# Mutations in a nanobody directed at a Streptococcus suis DUF1642 protein

The target was the DUF1642 domain-containing protein of Streptococcus suis.

Target sequence: AWLDGYEVEQEQLYTVEIPNNGGTLILACINHAIKLVDGNKHLPGKFTKESIEYAGFDWALKWAKPAEVE

Starting nanobody, numbered sequentially rather than by an antibody scheme: QVQLVESGGGLVRTGGSLRLSCAASGSVSSLNVFKWYRQAPGLQREWIATIINNYNAAYASSVEGRFTGSRENEETVYLYLNNLEPEDTAVYYCEVEDVSDDASYWGQGTQVTVSS

Modelled complex:
């Protein structure tokens, strides 16, 4: 969305959910760090691509899906 | 304590194929992810593949379409290297991330050499 009087591009947020044998693996924020965790025990976090890459999860971007920012 | 052992490396000619294996000796939880890396002389270690299961894997662009991973079970994965080129010459490493234990284990590597 554009702000009043200016055009500001919002950073796109993503969730990462990876199907695995009867469940999912997800990226979530645990103790201030992005971690790969059990989707049955945690809710997916919303992260920028840059933060996912910085955390060492660029390989997981294959499973990234846009998360809407309203 | 978990130890990983890579095997299956060797000398192969350009256009050849190899199958690498990575096997854990020890208990790894059923919730784990295997990754493959390689390191050529004088270069930084490069991620090349992540294997979740036989239907879900990710590959670096440098190897996609030529390398294919598969999982035999919770402790063993393979990496099929096809259409090998001299630039694929490297020591290949596997890593397992045990998601339940928040722990990561590495092998000592297996040498792949691709001749002209």
């Amino acid at each position: 969305a554009w702000l009043d009087g200016y055009e500001v591009e919002q950073e796109q947020l993503y969730t990462v959910e990876i199907p695995n044998n009867g469940g999912t693996l997800i990226l979530a924020c645990i103790n201030h760090a992005i971690k790969l965790v059990d989707g049955n025990k945690h809710l997916p976090g919303k992260f920028t691509k840059e933060s996912i890459e910085y955390a060492g999860f660029d390989w997981a971007l294959k499973w990234a899906k846009p998360a809407e920012v309203e | 304590q978990v130890q990983l052992v890579e095997s299956g490396g060797g000398l192969v000619r350009t256009g050849g194929s190899l199958r690498l294996s990575c096997a854990a000796s020890g208990s790894v939880s059923s919730l784990n992810v295997f990754k493959w890396y390689r390191q050529a002389p004088g270069l930084q270690r490069e991620w090349i593949a992540t294997i979740i299961n036989n239907y879900n894997a990710a590959y670096a662009s440098s190897v996609e379409g030529r390398f294919t991973g598969s999982r035999e079970n919770e402790e063993t994965v393979y990496l099929y290297l096809n259409n090998l080129e001299p630039e694929d010459t490297a020591v290949y490493y596997c890593e397992v991330e045990d998601v339940s234990d928040d722990a990561s284990y590495w092998g000592q590597g297996t040498q792949v050499t691709v001749s002209s």

All structures and binding outcomes described here were computed predictions, not experimental measurements.

## L31Y and N56I

The first mutant altered nanobody Leu31 in CDR1, which lay against target Leu25 and Asp38, and Asn56 in CDR2, which touched target Trp63 and hydrogen-bonded to the target's Pro19 backbone. It ranked lower than the starting design, which remained the current lead. No reliable binding arrangement emerged. Tyrosine's bulk or isoleucine's lack of a hydrogen-bonding side chain could have been responsible.

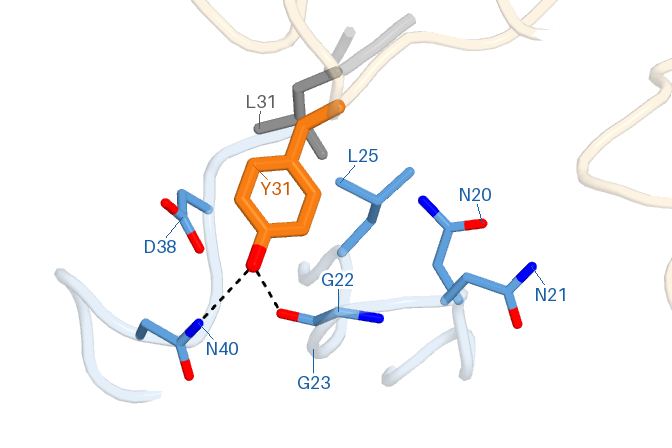
L31Y is shown with the old side chain gray, the new one orange and target residues, including Asn20, Leu25 and Asp38, blue. Throughout, dashed lines are the polar contacts of just the one model drawn; only those that persist from model to model count as bonds in the text.

## V28I

Nanobody Val28, a CDR1 residue without a consistent target contact, was lengthened to isoleucine. Predicted affinity increased, and the mutant became the current lead. Ile28 made no lasting contact either, but nanobody Ile52 now reached target Trp59, suggesting an indirect effect through loop positioning.

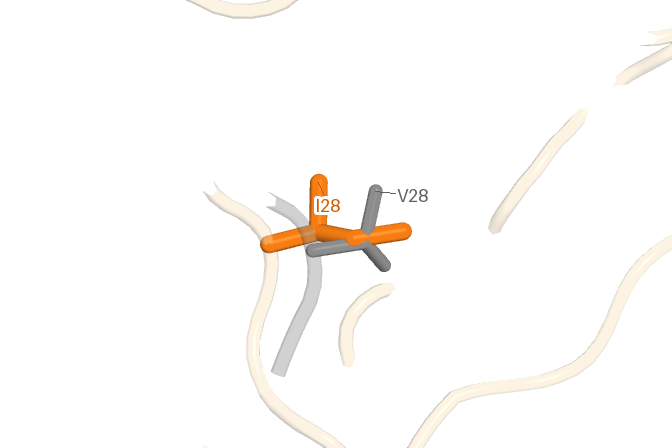
V28I is shown with no target residue near enough to draw.

## V99M

Methionine replaced CDR3 Val99, which rested on target Leu25, Leu36 and Val37. The mutant came out far behind the current lead in the prediction and was dropped. It could not be placed confidently on the target, perhaps because this hydrophobic strand surface accommodated a compact, branched side chain better than a long one.

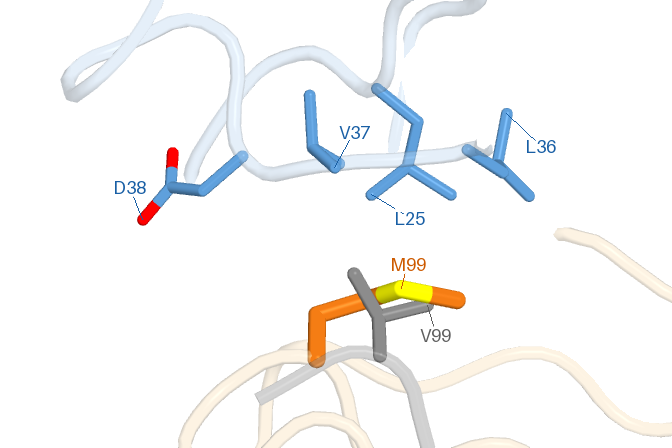
V99M is shown beside target Leu25, Leu36, Val37 and Asp38.

## K35A

The nanobody's Lys35, in CDR1, only grazed target Trp59 before being shortened to alanine. Predicted affinity decreased sharply, so lysine stayed. Ala35 had no persistent contact, and nanobody Asn53 lost its hydrogen bond to target Asn20. The lysine may therefore have helped support CDR2.

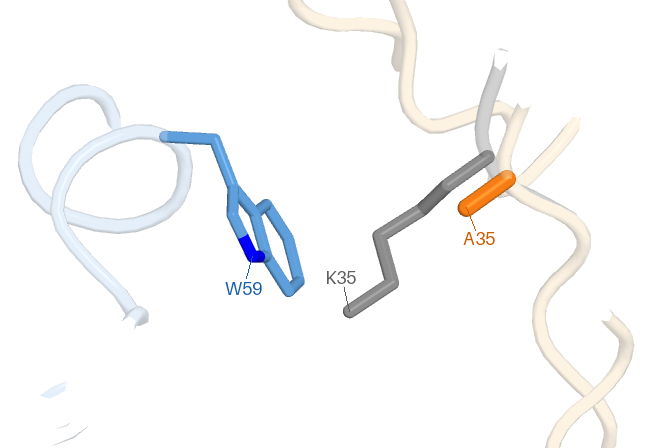
Nanobody K35A is shown with target Trp59.

## L31F

Nanobody Leu31, in contact with target Leu25 and Asp38, was changed to phenylalanine. This mutant ranked far lower than the current lead and was discarded. Phe31 touched the same two residues, so the contacts did not explain the loss, although a rigid ring may have fitted less comfortably.

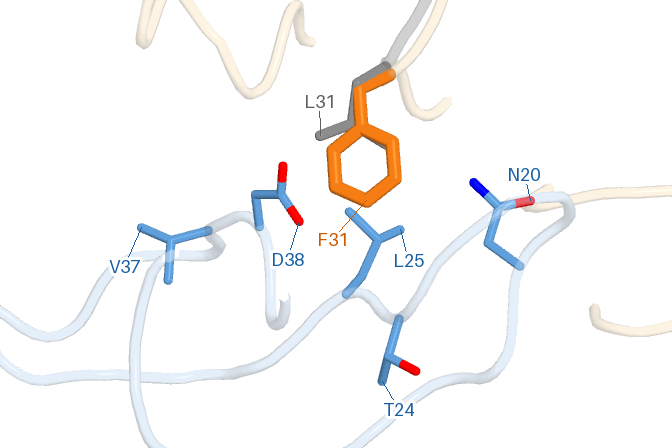
L31F is shown among target Asn20, Thr24, Leu25, Val37 and Asp38.

## L31I and Y55D

Isoleucine replaced the same Leu31, beside target Leu25 and Asp38, while aspartate replaced CDR2 Tyr55, which had no regular target partner. The pair came out ahead in the prediction, and both mutations were carried forward. Ile31 retained only target Asp38, and Asp55 remained unengaged, but nanobody Asn56 gained a contact with target Ile18 and a hydrogen bond to target Trp63. CDR2 possibly settled more closely, though neither mutation could be credited alone.

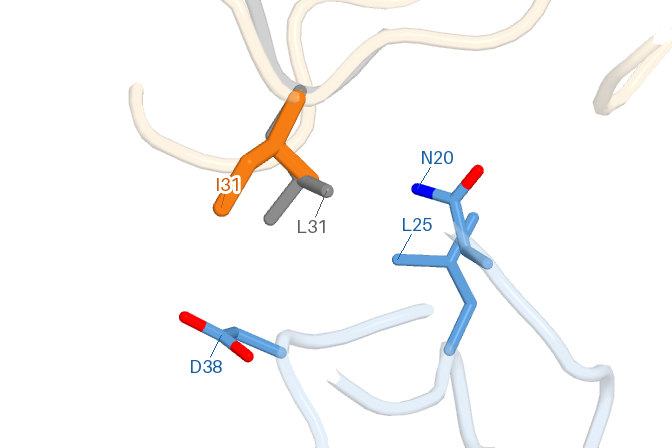
L31I is shown near target Asn20, Leu25 and Asp38.

## A58I

Ala58 in CDR2, nestled against target Trp59 and Trp63, was enlarged to isoleucine. A large decrease in predicted affinity left the current lead unchanged. The modelled complex became uncertain, plausibly because the two tryptophans left room for little more than a methyl group.

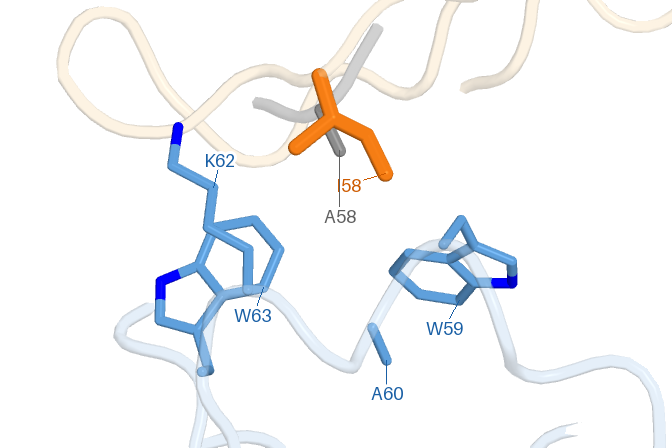
A58I is shown with target Trp59, Ala60, Lys62 and Trp63.

## E97Y

Tyrosine took the place of CDR3 Glu97, which brushed target Leu36. The mutant ranked higher and became the current lead. Tyr97 touched that leucine just as lightly, and nanobody Lys35 lost its contact with target Trp59. The contacts offered no clear explanation, but removing a charge beside a hydrophobic surface may have helped.

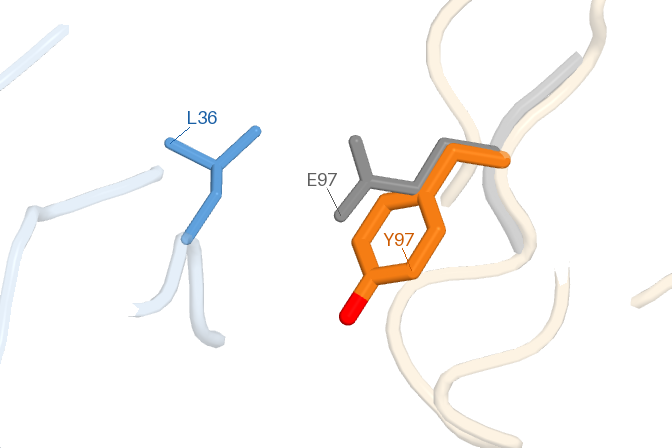
E97Y is shown next to target Leu36.

## T50L and Y97D

CDR2 Thr50, which sat against target Trp59, became leucine, and nanobody Tyr97, in marginal contact with target Leu36, became aspartate. The prediction put this mutant far behind, and neither mutation was kept. It had no dependable placement. Crowding at the tryptophan and the return of a negative charge at position 97 were both possible causes.

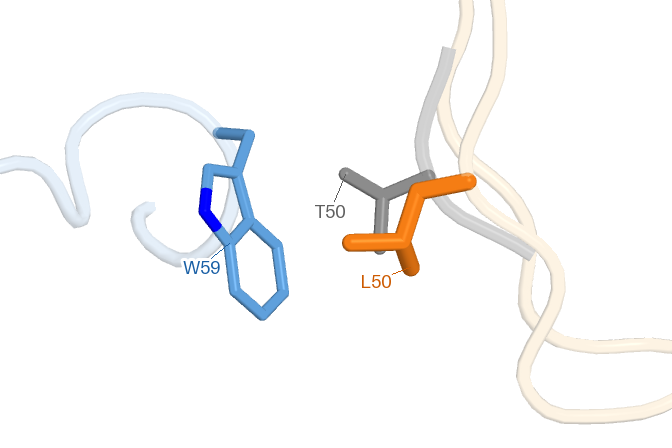
T50L is shown beside target Trp59.

## T50Y and N53D

This mutant put tyrosine at nanobody Thr50, next to target Trp59, and aspartate at nanobody Asn53, which hydrogen-bonded to target Asn20 and the backbone of target Pro19. It ranked far lower than the current lead and was set aside. Its binding geometry was unresolved. Tyrosine may have been too large, and aspartate lacks the amide with which asparagine donates hydrogen bonds.

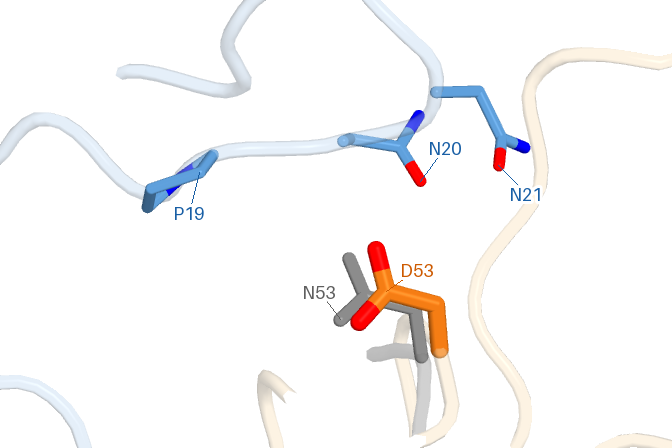
N53D is shown with target Pro19, Asn20 and Asn21.

## I52F and D102G

Phenylalanine replaced CDR2 Ile52, which contacted target Ile18, Asn20, Leu25 and Trp59, and glycine replaced CDR3 Asp102, which formed a salt bridge with the target's Lys35. Predicted affinity decreased steeply, and the current lead stood. No trustworthy complex was obtained. The ring might have overfilled its site, while glycine removed a charge pair and could have loosened CDR3.

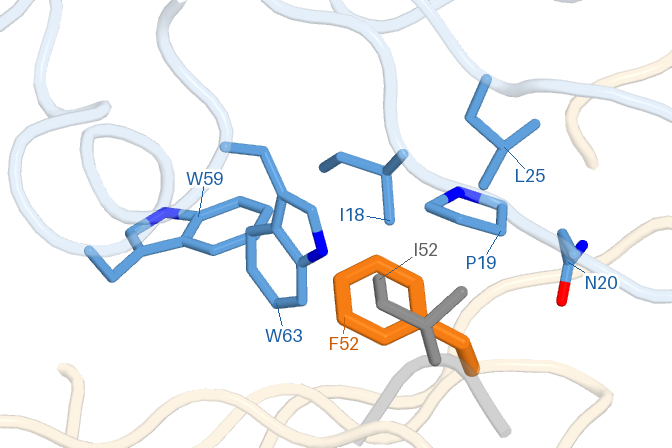
I52F is shown amid target residues including Ile18, Asn20, Leu25 and Trp59.

## A57T

CDR2 Ala57, whose backbone hydrogen-bonded to target Lys62, was changed to threonine. The mutant ranked about level with the current lead and was not adopted. Thr57 kept the bond, presumably because it required no particular side chain, although nanobody Ala58 lost contact with target Trp59.

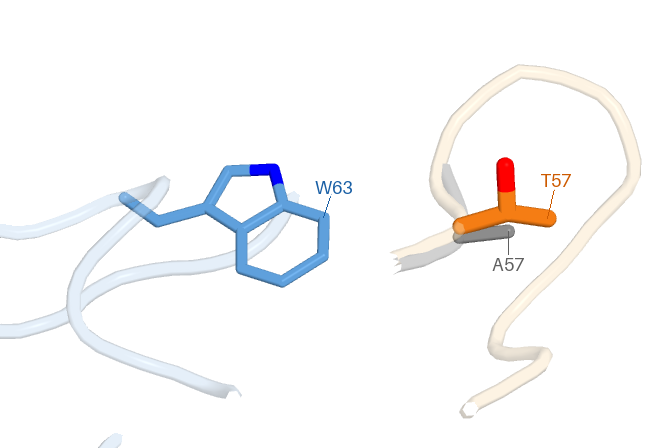
A57T is shown near target Trp63.

## N56M

Methionine was substituted for nanobody Asn56, which touched Ile18 and Trp63 of the target and hydrogen-bonded to its Trp63 and Pro19 backbone. The mutant came out far behind in the prediction, so asparagine was retained. The nanobody's position became uncertain, probably because a hydrophobic side chain could not replace the amide's hydrogen bonds.

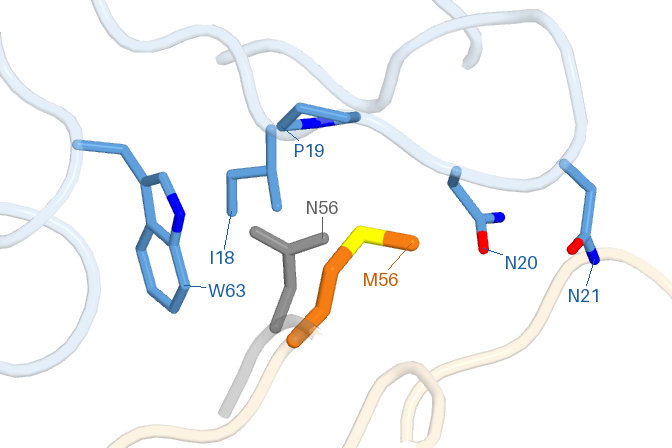
N56M is overlaid on the earlier design's pose, with target Ile18, Pro19, Asn20, Asn21 and Trp63.

## F34W

Phe34 in CDR1, which made no sustained target contact, was enlarged to tryptophan. Predicted affinity decreased, and the mutation was dropped. Trp34 also lacked a partner, while nanobody Ile31 and Lys35 picked up contacts with target Asp38 and Trp59, respectively. These gains did not account for the decline, which may have reflected strain within the nanobody.

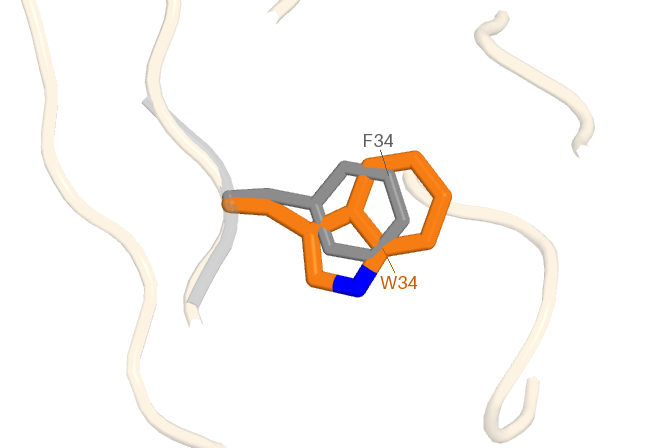
F34W is shown without target residues, none being close enough.

## A57Q

Glutamine was introduced at nanobody Ala57, the backbone partner of target Lys62. Predicted affinity was essentially unchanged, and the current lead kept alanine. The backbone bond persisted, as it had with threonine, suggesting that this side chain mattered little.

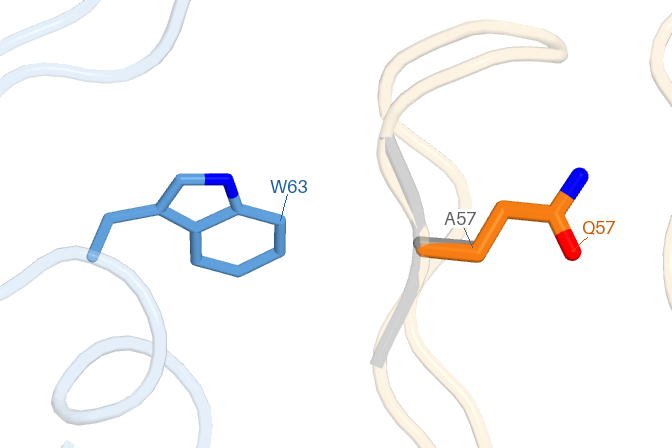
A57Q is shown alongside target Trp63.

## T50F

Nanobody Thr50, lying against target Trp59, was mutated on its own to phenylalanine. The mutant ranked far lower and was not kept. It found no convincing position on the target. Leucine, tyrosine and phenylalanine had all accompanied large losses here, consistent with limited space, though only this mutant isolated the position.

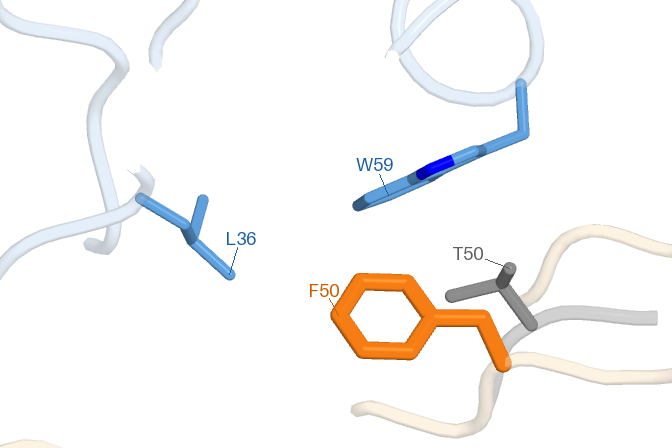
T50F is shown with target Leu36 and Trp59.

## I52S

Serine replaced nanobody Ile52, which spanned target Ile18, Asn20, Leu25 and Trp59. In the prediction the mutant came out behind, and isoleucine stayed. Ser52 hydrogen-bonded to target Asn20 and the target's Pro19 backbone. Nanobody Asn32 gained a backbone bond to target Asn20, and nanobody Asn56 and Tyr97 settled against target Pro19 and Leu36, respectively. However, nanobody Asn53 lost its bond to target Asn20, and Asn56 lost its contact with target Ile18 and its bond to the Pro19 backbone. The new interactions apparently could not repay the lost hydrophobic packing and disturbed hydrogen bonds.

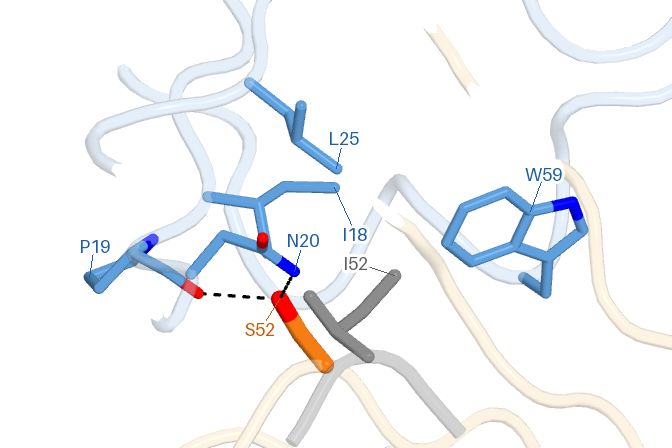
I52S is shown among target Ile18, Pro19, Asn20, Leu25 and Trp59.

## Y97M and D102S

In CDR3, methionine replaced Tyr97, which skimmed target Leu36, and serine replaced Asp102, which leaned on target Lys35 and formed a salt bridge with it. The mutant roughly tied with the current lead, which was retained. Met97 packed against target Leu36, whereas Ser102 only grazed target Lys35 and Leu36. Closer packing may have offset the lost salt bridge, or neither change mattered much.

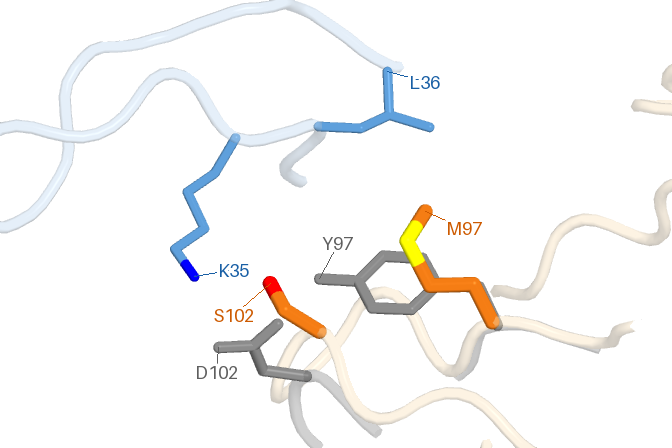
D102S and Y97M are shown with target Lys35 and Leu36.

## The design carrying V28I, L31I, Y55D and E97Y

The best design combined these four mutations, ranked far higher than the starting nanobody and had a confidently predicted interface. None of the four was among its main contacts, suggesting that the gains were largely indirect.

Final sequence: QVQLVESGGGLVRTGGSLRLSCAASGSISSINVFKWYRQAPGLQREWIATIINNDNAAYASSVEGRFTGSRENEETVYLYLNNLEPEDTAVYYCEVYDVSDDASYWGQGTQVTVSS

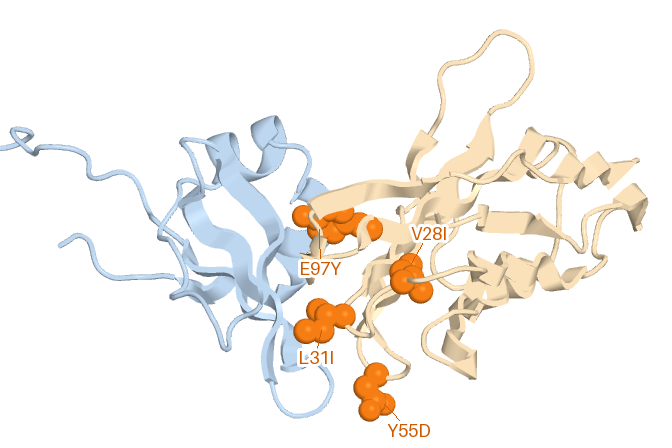
The whole final complex is shown with the target pale blue, the nanobody pale orange and the mutated side chains as orange spheres.

The predictions favored an interface carried by CDR2. Small side chains at nanobody Thr50 and Ala58, together with framework Trp47, lay against the target helix bearing Trp59 and Trp63. A branched hydrophobic residue at position 52 bridged target Ile18, Leu25 and Trp59, while the amides of nanobody Asn53 and Asn56 supplied hydrogen bonds to target Pro19, Asn20 and Trp63. Nanobody position 57 engaged target Lys62 through its backbone and tolerated both replacements.

In CDR3, the predictions favored compact Val99 against target Leu25 and Val37, and an uncharged residue at 97. The salt bridge from Asp102 to target Lys35 appeared dispensable, at least alongside Met97. In CDR1, they favored Ile28 and keeping Phe34 and Lys35, with Ile31 supported only in combination with CDR2 Asp55. They argued against aromatic residues at nanobody position 31, larger side chains at 50, 58 and 99, and trading away either the hydrophobic packing at 52 or the hydrogen bonds at 56.